Redesigning an antibody Fv against UPF0349 protein AUC31_04210

The target was the bacterial UPF0349 protein AUC31_04210: MNPIIEFCMSNLANGSEESFAKLEQDPNLDVLEYGCLSYCSQCAESLFALVNGEIVEADTPEELTKKIYEFIEENPLF

The starting Fv had these heavy (HC) and light (LC) chains, each numbered sequentially: VH: EVQLVQSGAEVKKPGASVKVSCKASGYNFPNHIVHWVRQAPGQGLEWIGGILAALDSRVYRRKFQGRVTMTADTSTSTVYMELSSLRSEDTAVYYCARQAALGMFDVWGQGTLVTVSS VL: DVQVTQSPSSLSASVGDRVTITCRSSQSLQTSSGFNFLSWYLHKPGKAPQLLIYEASNRFSGVPDRFSGSGSGTDFTLTISSLQPEDFATYYCMQSLYDERTFGQGTKVEIK

Here is the predicted structure of the unmutated complex.
Amino acid sequence: MNPIIEFCMSNLANGSEESFAKLEQDPNLDVLEYGCLSYCSQCAESLFALVNGEIVEADTPEELTKKIYEFIEENPLF
Amino acid sequence: EVQLVQSGAEVKKPGASVKVSCKASGYNFPNHIVHWVRQAPGQGLEWIGGILAALDSRVYRRKFQGRVTMTADTSTSTVYMELSSLRSEDTAVYYCARQAALGMFDVWGQGTLVTVSS
Amino acid sequence: DVQVTQSPSSLSASVGDRVTITCRSSQSLQTSSGFNFLSWYLHKPGKAPQLLIYEASNRFSGVPDRFSGSGSGTDFTLTISSLQPEDFATYYCMQSLYDERTFGQGTKVEIK
Repeated sequence: MNPIIEFCMSNLANGSEESFAKLEQDPNLDVLEYGCLSYCSQCAESLFALVNGEIVEADTPEELTKKIYEFIEENPLF
Repeated sequence: EVQLVQSGAEVKKPGASVKVSCKASGYNFPNHIVHWVRQAPGQGLEWIGGILAALDSRVYRRKFQGRVTMTADTSTSTVYMELSSLRSEDTAVYYCARQAALGMFDVWGQGTLVTVSS
Repeated sequence: DVQVTQSPSSLSASVGDRVTITCRSSQSLQTSSGFNFLSWYLHKPGKAPQLLIYEASNRFSGVPDRFSGSGSGTDFTLTISSLQPEDFATYYCMQSLYDERTFGQGTKVEIK
């Protein structure tokens, strides 16, 4: 079972798109845009994604990608 | 073990407010959305709204907008739902539930009966 | 405004019967990535609801093999292949693609 990585459409527009594109290339991840709870539009300042429903935040797309992989490694479900 | 434990039953008069608590344990509380769902007698499940403590953000069902307030206390890992201007039709069992992947509700609280009677 | 409609509203069945419950959404619940934001729950009086099926067809951890889900887009089905005494309950589908979560009205499965 692959980890599920969900990106909010507002956050993609705000700068997380590069992380989304990179993670999509990994066949061991299920990556999708989620269109979206209004939670995303209320927060504004950070980039984020949901990893199996849990939020992961970062300041840059490169940091977001790194933190997502670190989170998966630290929280194995499979 | 992941758990959601709710406050006890409440009896209220019409026009009053009720505040129900939901204490989380066993997971990184601020980072999952917590939802509130109710069931009135003889009725199905009805979604009320949700709160994401990590982003200090909330979404409410339109019919409850203006009557419901959801708050979180990260120091105690507790969410609260306050419903004001109570009516008899607000009599229901209120549940909190944790959101997991794809918006599913994987863990639920035990429920809190709120009775509104004159 | 997404409507989710279950059928039937209630049914009577015996232990061992195959039970089929349908859920129809007024709008597609499938994303461009092919994921369906539809889950199924079991609810007994005096207890919290329990997750059975997520993403239309995936059994949640600890859910017996007799429960299966199928469908995509707007039409979804929960099947109990051989009903057991503990399966008499009310079943709900829920859509989670849109901000306002919507449950079906429920299907009560009763002993015949």

All structures and effects described here were predicted by computation, and none was tested in the laboratory.

Step 1 made the changes HC N31→H, HC A101→D and LC S96→D, with the starting design as the template. HC N31 lay against target E54 and I55, HC A101 against target I4 and N52, and the backbone of LC S96 hydrogen-bonded to target Y34. Predicted binding was far weaker, and the template was kept. The variant could not be placed reliably, so the cause was unclear, although two new carboxylates may have suited this acidic target poorly.

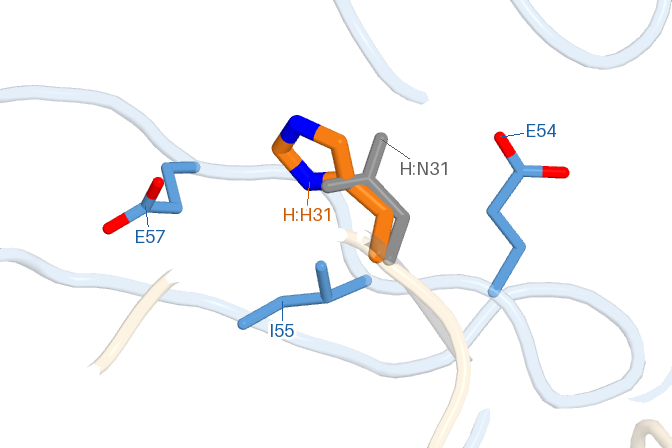
HC N31→H is overlaid on the template's pose, with the old side chain gray, the new one orange and target E54, I55 and E57 blue. Throughout, dashed lines are the polar contacts of just the one model drawn; the text follows the consensus of the predictions, so the two can differ.

Step 2 combined HC L52→F and LC S32→Y. The leucine rested on target Y39, while the serine only grazed target E33. This variant greatly underperformed in silico and was dropped. No dependable binding geometry emerged; one or both aromatic rings may have been too bulky.

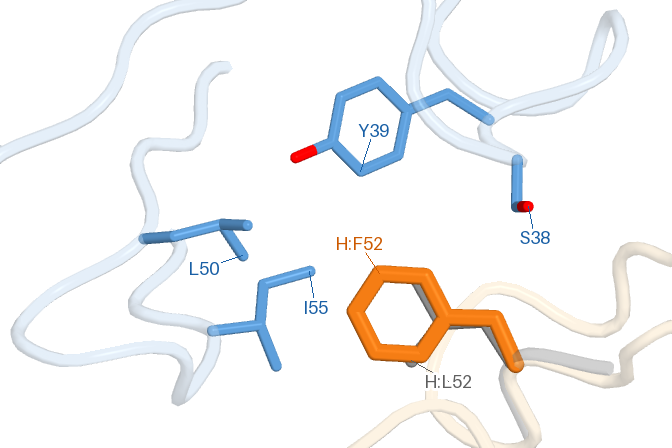
HC L52→F is shown with target S38, Y39, L50 and I55.

Step 3 introduced HC G50→M, LC F35→E and LC R101→E. The glycine backbone hydrogen-bonded to target Y39, the phenylalanine covered target D30 and L32, and the arginine brushed target Y34 and L37. The result, a far poorer predicted binder, was discarded. Its position on the target was uncertain, but a glutamate beside target D30 could have replaced packing with repulsion.

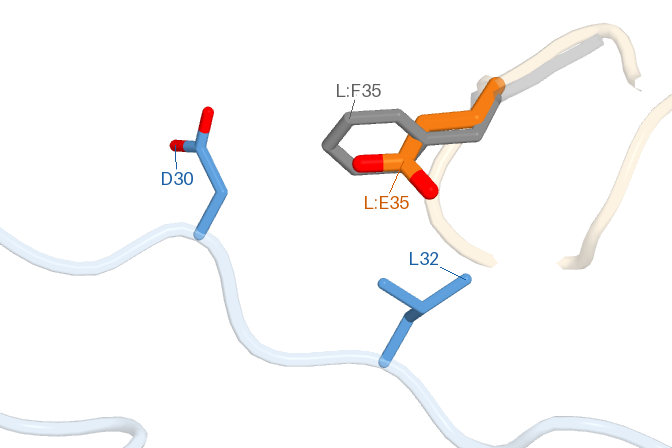
LC F35→E is overlaid on the template's pose beside target D30 and L32.

Step 4 tried HC H32→F, HC R58→P and HC A100→E. The histidine contacted target E54, the arginine backbone bonded to target Q42, and the alanine skimmed target N52 and G53. Predicted binding was about the same, so the template stood. The new ring reached target G53 as well as E54, the proline made no lasting contact, and the glutamate stayed peripheral. A small gain and a small loss may have cancelled.

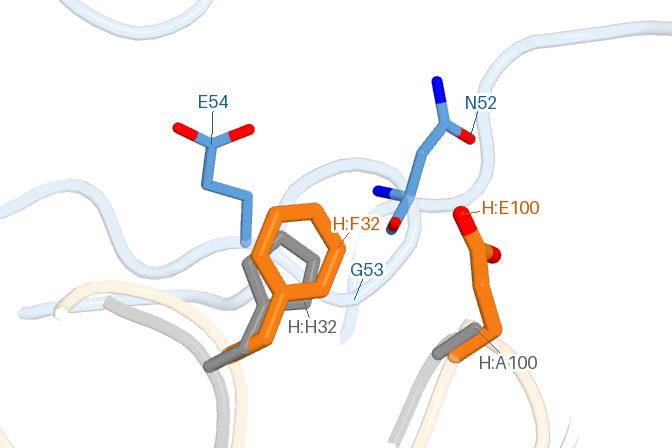
HC H32→F and HC A100→E appear with target N52, G53 and E54.

Step 5 paired HC N28→S with HC L55→G. The asparagine hydrogen-bonded to target E54, and the leucine sat against target C43, F48 and I55. The variant performed comparably in silico and was not adopted. Serine preserved the bond, glycine merely grazed target S41, and HC H32 gained contact with target G53. The leucine's packing thus seemed dispensable in this setting.

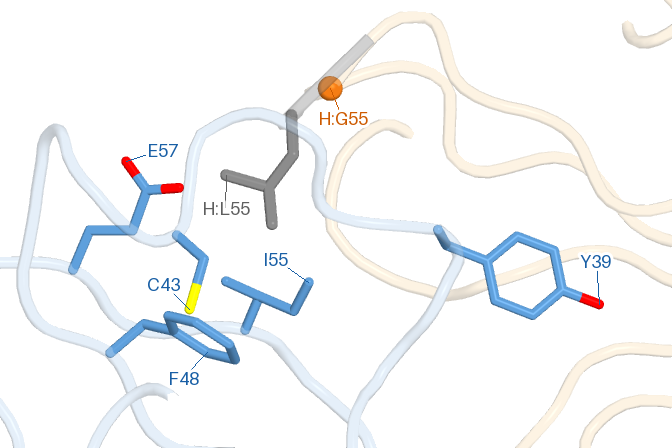
HC L55→G is shown with target Y39, C43, F48, I55 and E57.

Step 6 made HC I51→F, at the fringe of target Y39, and LC F35→H, where the ring covered target D30 and L32. Predicted binding hardly moved, and neither change was kept. HC F51 had no stable target contact, whereas LC H35 still lay on target L32 and hydrogen-bonded to target D30. A flat, polar ring was apparently an adequate substitute.

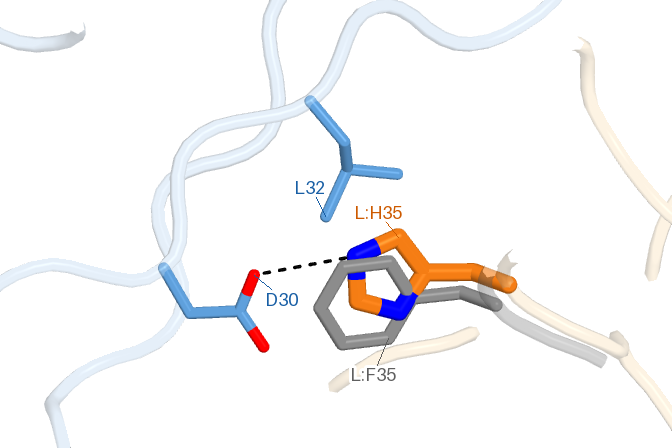
LC F35→H appears beside target D30 and L32.

Step 7 brought HC V59→I and LC L97→F. The valine lay against target S38 and Y39, while the leucine scarcely reached target Y34 and G35. This was a better predicted binder and became the template. LC F97 packed against target M9 and Y34 and formed a backbone-to-backbone hydrogen bond with target G35, while HC I59 shifted to target L37. Nearby, LC S32, LC F37 and LC D99 gained contacts with target E33, E6 and C36, respectively, though HC I33 left target Y39. The larger side chains may have seated the light chain more closely along target residues 33–37.

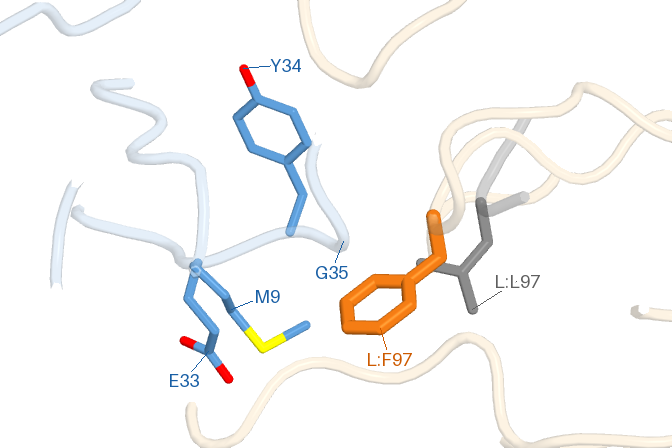
LC L97→F is shown with target M9, E33, Y34 and G35.

Step 8 combined the reversal HC I59→V with HC A100→G and LC S33→T. The isoleucine rested on target L37, the alanine grazed target G53, and the serine grazed target V31 and L32. The variant underperformed in silico and was set aside. Valine returned to target S38 and Y39, the other two residues remained marginal, and LC F37 lost target E6. This hinted that the isoleucine had been useful, without isolating its effect.

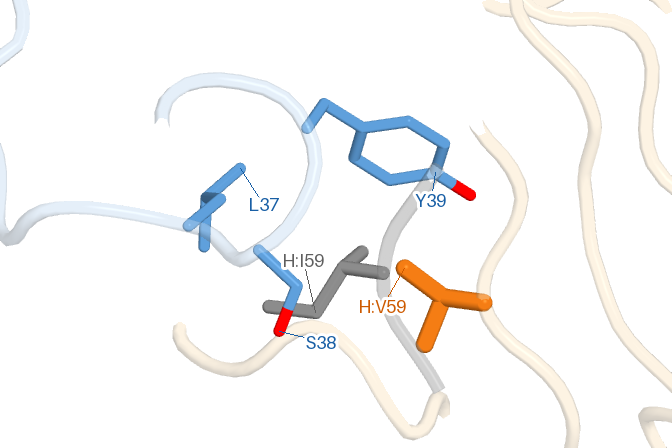
HC I59→V appears with target L37, S38 and Y39.

Step 9 introduced HC I59→T, HC L102→H and LC Y98→D. The old side chains contacted target L37, I4 and G35, respectively, and the backbone of HC L102 bonded to target E6. Predicted binding was much weaker, leaving the template in place. Histidine kept the leucine's contacts, but threonine only brushed the target, aspartate disengaged, and LC D99 lost its contact with target C36 and its bond to target L37. A looser hold on this loop was a plausible cause.

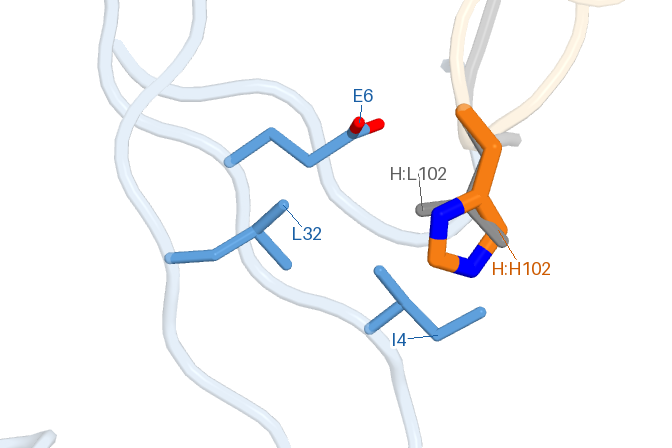
HC L102→H is shown with target I4, E6 and L32.

Step 10 tried HC A54→K and LC S33→T. The alanine lightly touched target I55, and the serine target V31 and L32. The result was a similar predicted binder and was not carried forward. Lysine settled against target I55, while threonine made only glancing contacts, suggesting some tolerance at both sites.

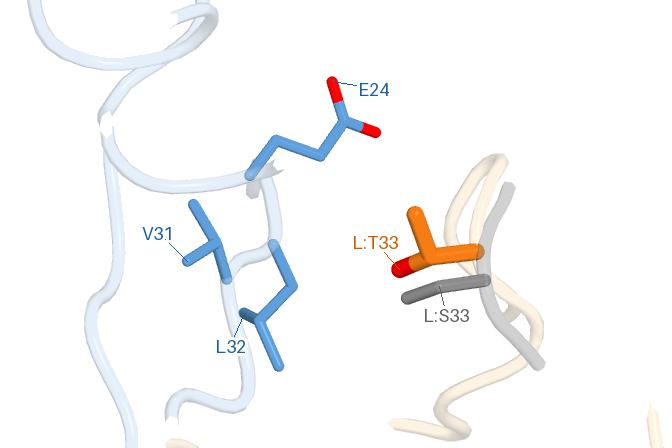
LC S33→T appears near target E24, V31 and L32.

Step 11 joined HC H32→Y, at a contact with target E54, to the same LC S33→T beside target V31 and L32. Predicted binding was weaker, and the pair was rejected. Tyrosine packed against target G53 and E54 and hydrogen-bonded to the latter, while threonine stayed peripheral. These contacts did not explain the decline.

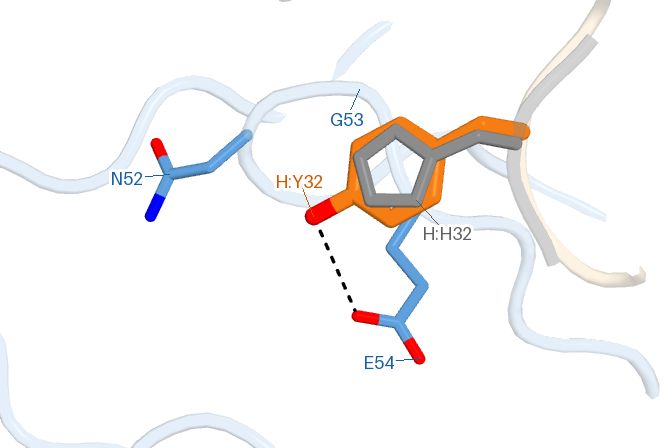
HC H32→Y is shown with target N52, G53 and E54.

Step 12 repeated HC H32→Y beside target E54, now with HC L102→F, where the leucine met target I4 and E6. Performance in silico was about level, so the template was retained. Tyrosine behaved as before, and phenylalanine added target L32 to the leucine's contacts. That extra hydrophobic packing might have offset a cost from the tyrosine.

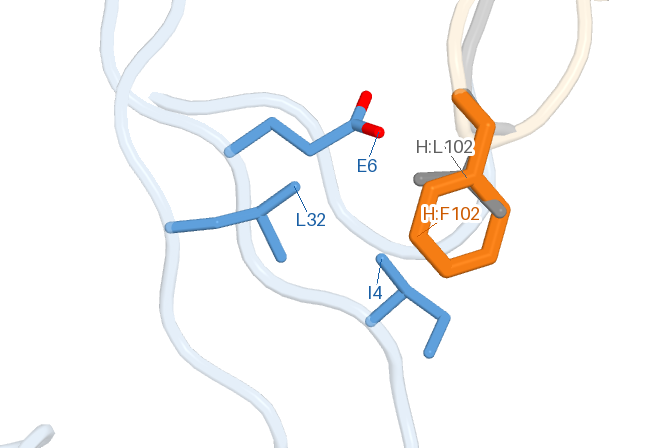
HC L102→F appears with target I4, E6 and L32.

Step 13 made HC A54→F, HC Q99→L and LC F35→V. The alanine skimmed target I55 and the glutamine target L50 and G53, while LC F35 covered target D30 and L32. The variant was a poorer predicted binder and was dropped. HC F54 gained packing against target I55 and HC L99 stayed marginal, but LC V35 hardly reached target L32. Since histidine had been tolerated there, losing the ring was a likely contributor.

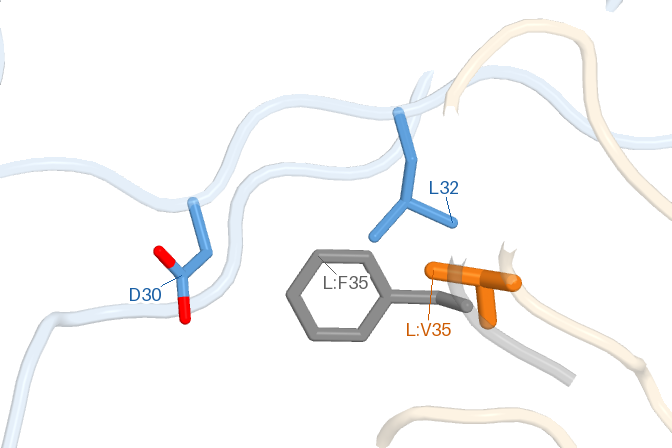
LC F35→V is shown beside target D30 and L32.

Step 14 combined HC L52→M, LC F37→D and LC Y98→G. The leucine contacted target I55, the phenylalanine target E6, L32 and Y34, and the tyrosine target G35. This design underperformed by a wide margin in silico and was discarded. Methionine held its contact, but aspartate had no lasting partner, glycine only grazed target G35, and LC F97 lost target M9 and Y34. Removing two rings and placing a negative charge near target E6 probably undermined the light-chain surface.

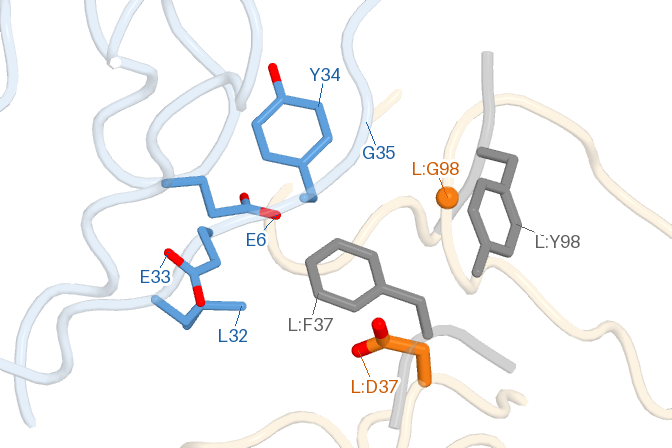
LC F37→D and LC Y98→G appear with target E6, L32, E33, Y34 and G35.

Step 15 introduced HC A101→G, HC L102→F and LC F37→L. HC A101 lay against target N52, HC L102 met target I4 and E6, and LC F37 spanned target E6, L32 and Y34. The variant outperformed the template in silico and replaced it. HC F102 bridged target I4 and L32 and kept the backbone bond to target E6, while HC G101 made only light contacts and LC L37 rested on target L32 alone. LC S33 gained a bond to the backbone of target V31 and LC Y54 reached target M1, though LC F97 lost target Y34. Because HC L102→F had brought no net gain in step 12, its ring may have needed smaller neighbours, or been masked there by HC H32→Y.

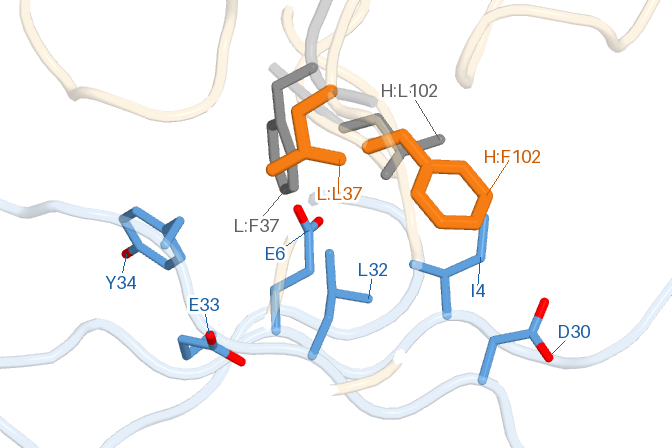
HC L102→F and LC F37→L are shown with target I4, E6, D30, L32, E33 and Y34.

Step 16 altered the third heavy-chain loop with HC A100→L, HC G101→M and HC F102→L. The two small residues skimmed the surface around target E6, N52 and G53, and the ring lay across target I4 and L32. Predicted binding was far weaker, and the template stayed. No reliable complex was obtained. Leucine had served at HC 102 before, so crowding at HC 100 and 101 seemed the likelier cause.

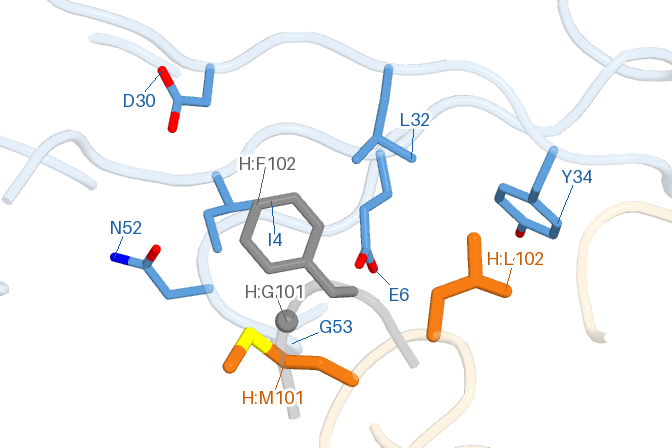
HC F102→L and HC G101→M appear with target residues including I4, E6, L32, N52 and G53.

Step 17 tried HC S57→M, LC T31→R and LC D99→F. The serine contacted target Y39 and the threonine target L32; the aspartate touched target C36 and Y39 and bonded to the backbones of target G35 and L37. The result was a poorer predicted binder and was not kept. Arginine found new contacts at target E33 and Y34, but neither methionine nor phenylalanine held target Y39, and the bond to target L37 disappeared. Those losses may have outweighed the gain, as a phenyl ring cannot replace a carboxylate's hydrogen bonding.

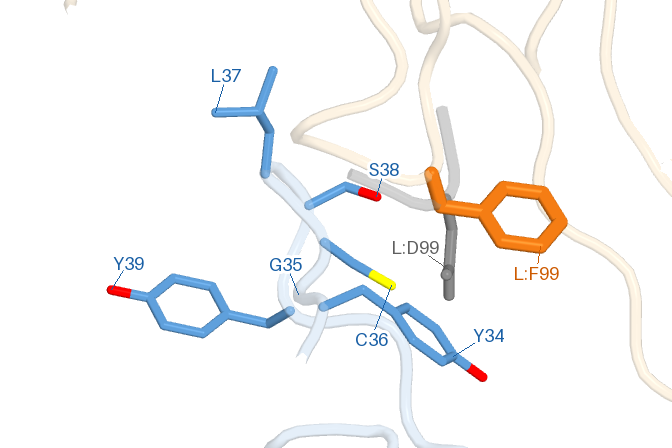
LC D99→F is shown along target Y34 through Y39.

Step 18 made HC H32→N, HC G101→S and LC Y98→N. The histidine lay against target G53 and E54, the glycine skimmed target I4, E6, N52 and G53, and the tyrosine covered target G35 and L37. The variant greatly underperformed in silico and was rejected. HC N32 bonded to the backbone of target G53, HC S101 pressed on target I4, and LC N98 retained only target G35. HC N28 and HC N31 both lost their bonds to target E54, which, with the loss of two rings, could have accounted for the decline.

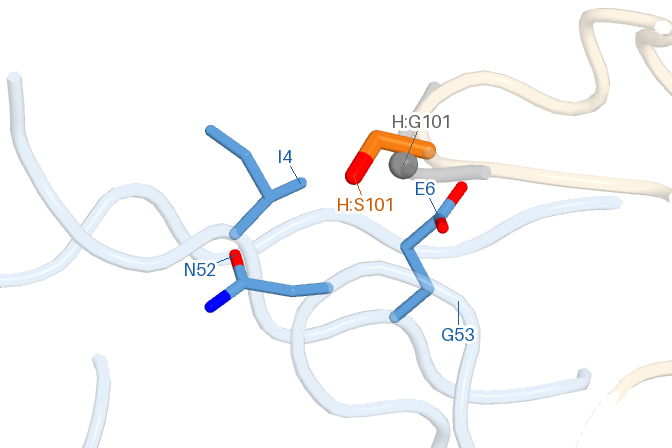
HC G101→S appears with target I4, E6, N52 and G53.

The best design was the template from step 15, carrying HC V59→I, HC A101→G, HC L102→F, LC F37→L and LC L97→F. It was a far better predicted binder than the starting Fv, although its modelled interface was only moderately certain.

Its sequence was: VH: EVQLVQSGAEVKKPGASVKVSCKASGYNFPNHIVHWVRQAPGQGLEWIGGILAALDSRIYRRKFQGRVTMTADTSTSTVYMELSSLRSEDTAVYYCARQAGFGMFDVWGQGTLVTVSS VL: DVQVTQSPSSLSASVGDRVTITCRSSQSLQTSSGFNLLSWYLHKPGKAPQLLIYEASNRFSGVPDRFSGSGSGTDFTLTISSLQPEDFATYYCMQSFYDERTFGQGTKVEIK

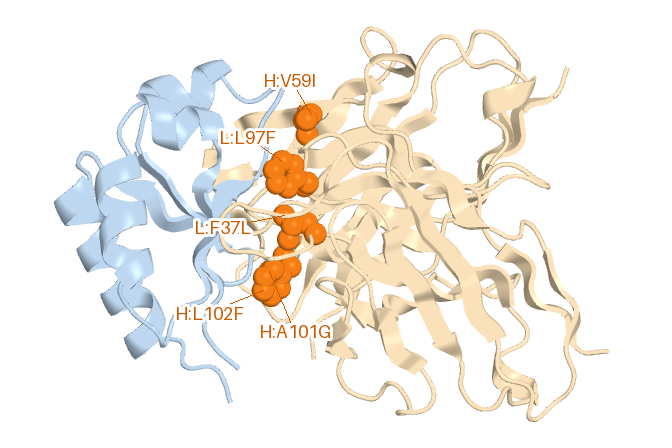
The final complex is shown with the target pale blue, the binder pale orange and the side chains that differ from the start as orange spheres.

Overall, the predictions favored hydrophobic cover over target I4 and L32, supplied by phenylalanine at HC 102, leucine at LC 37 and a ring at LC 35, with glycine alongside at HC 101. Along the target loop from G35 to Y39, they favored aromatic residues at LC 97 and 98, a hydrogen-bonding aspartate at LC 99 and isoleucine at HC 59. At target E54, they favored hydrogen-bond donors at HC 28 and 31, with histidine retained at HC 32. Designs were predicted to fare worse with acidic residues at LC 35, 37 or 98, or with anything larger than alanine at HC 101. Because changes were always made in groups, these preferences were better supported as combinations than as rules for single positions.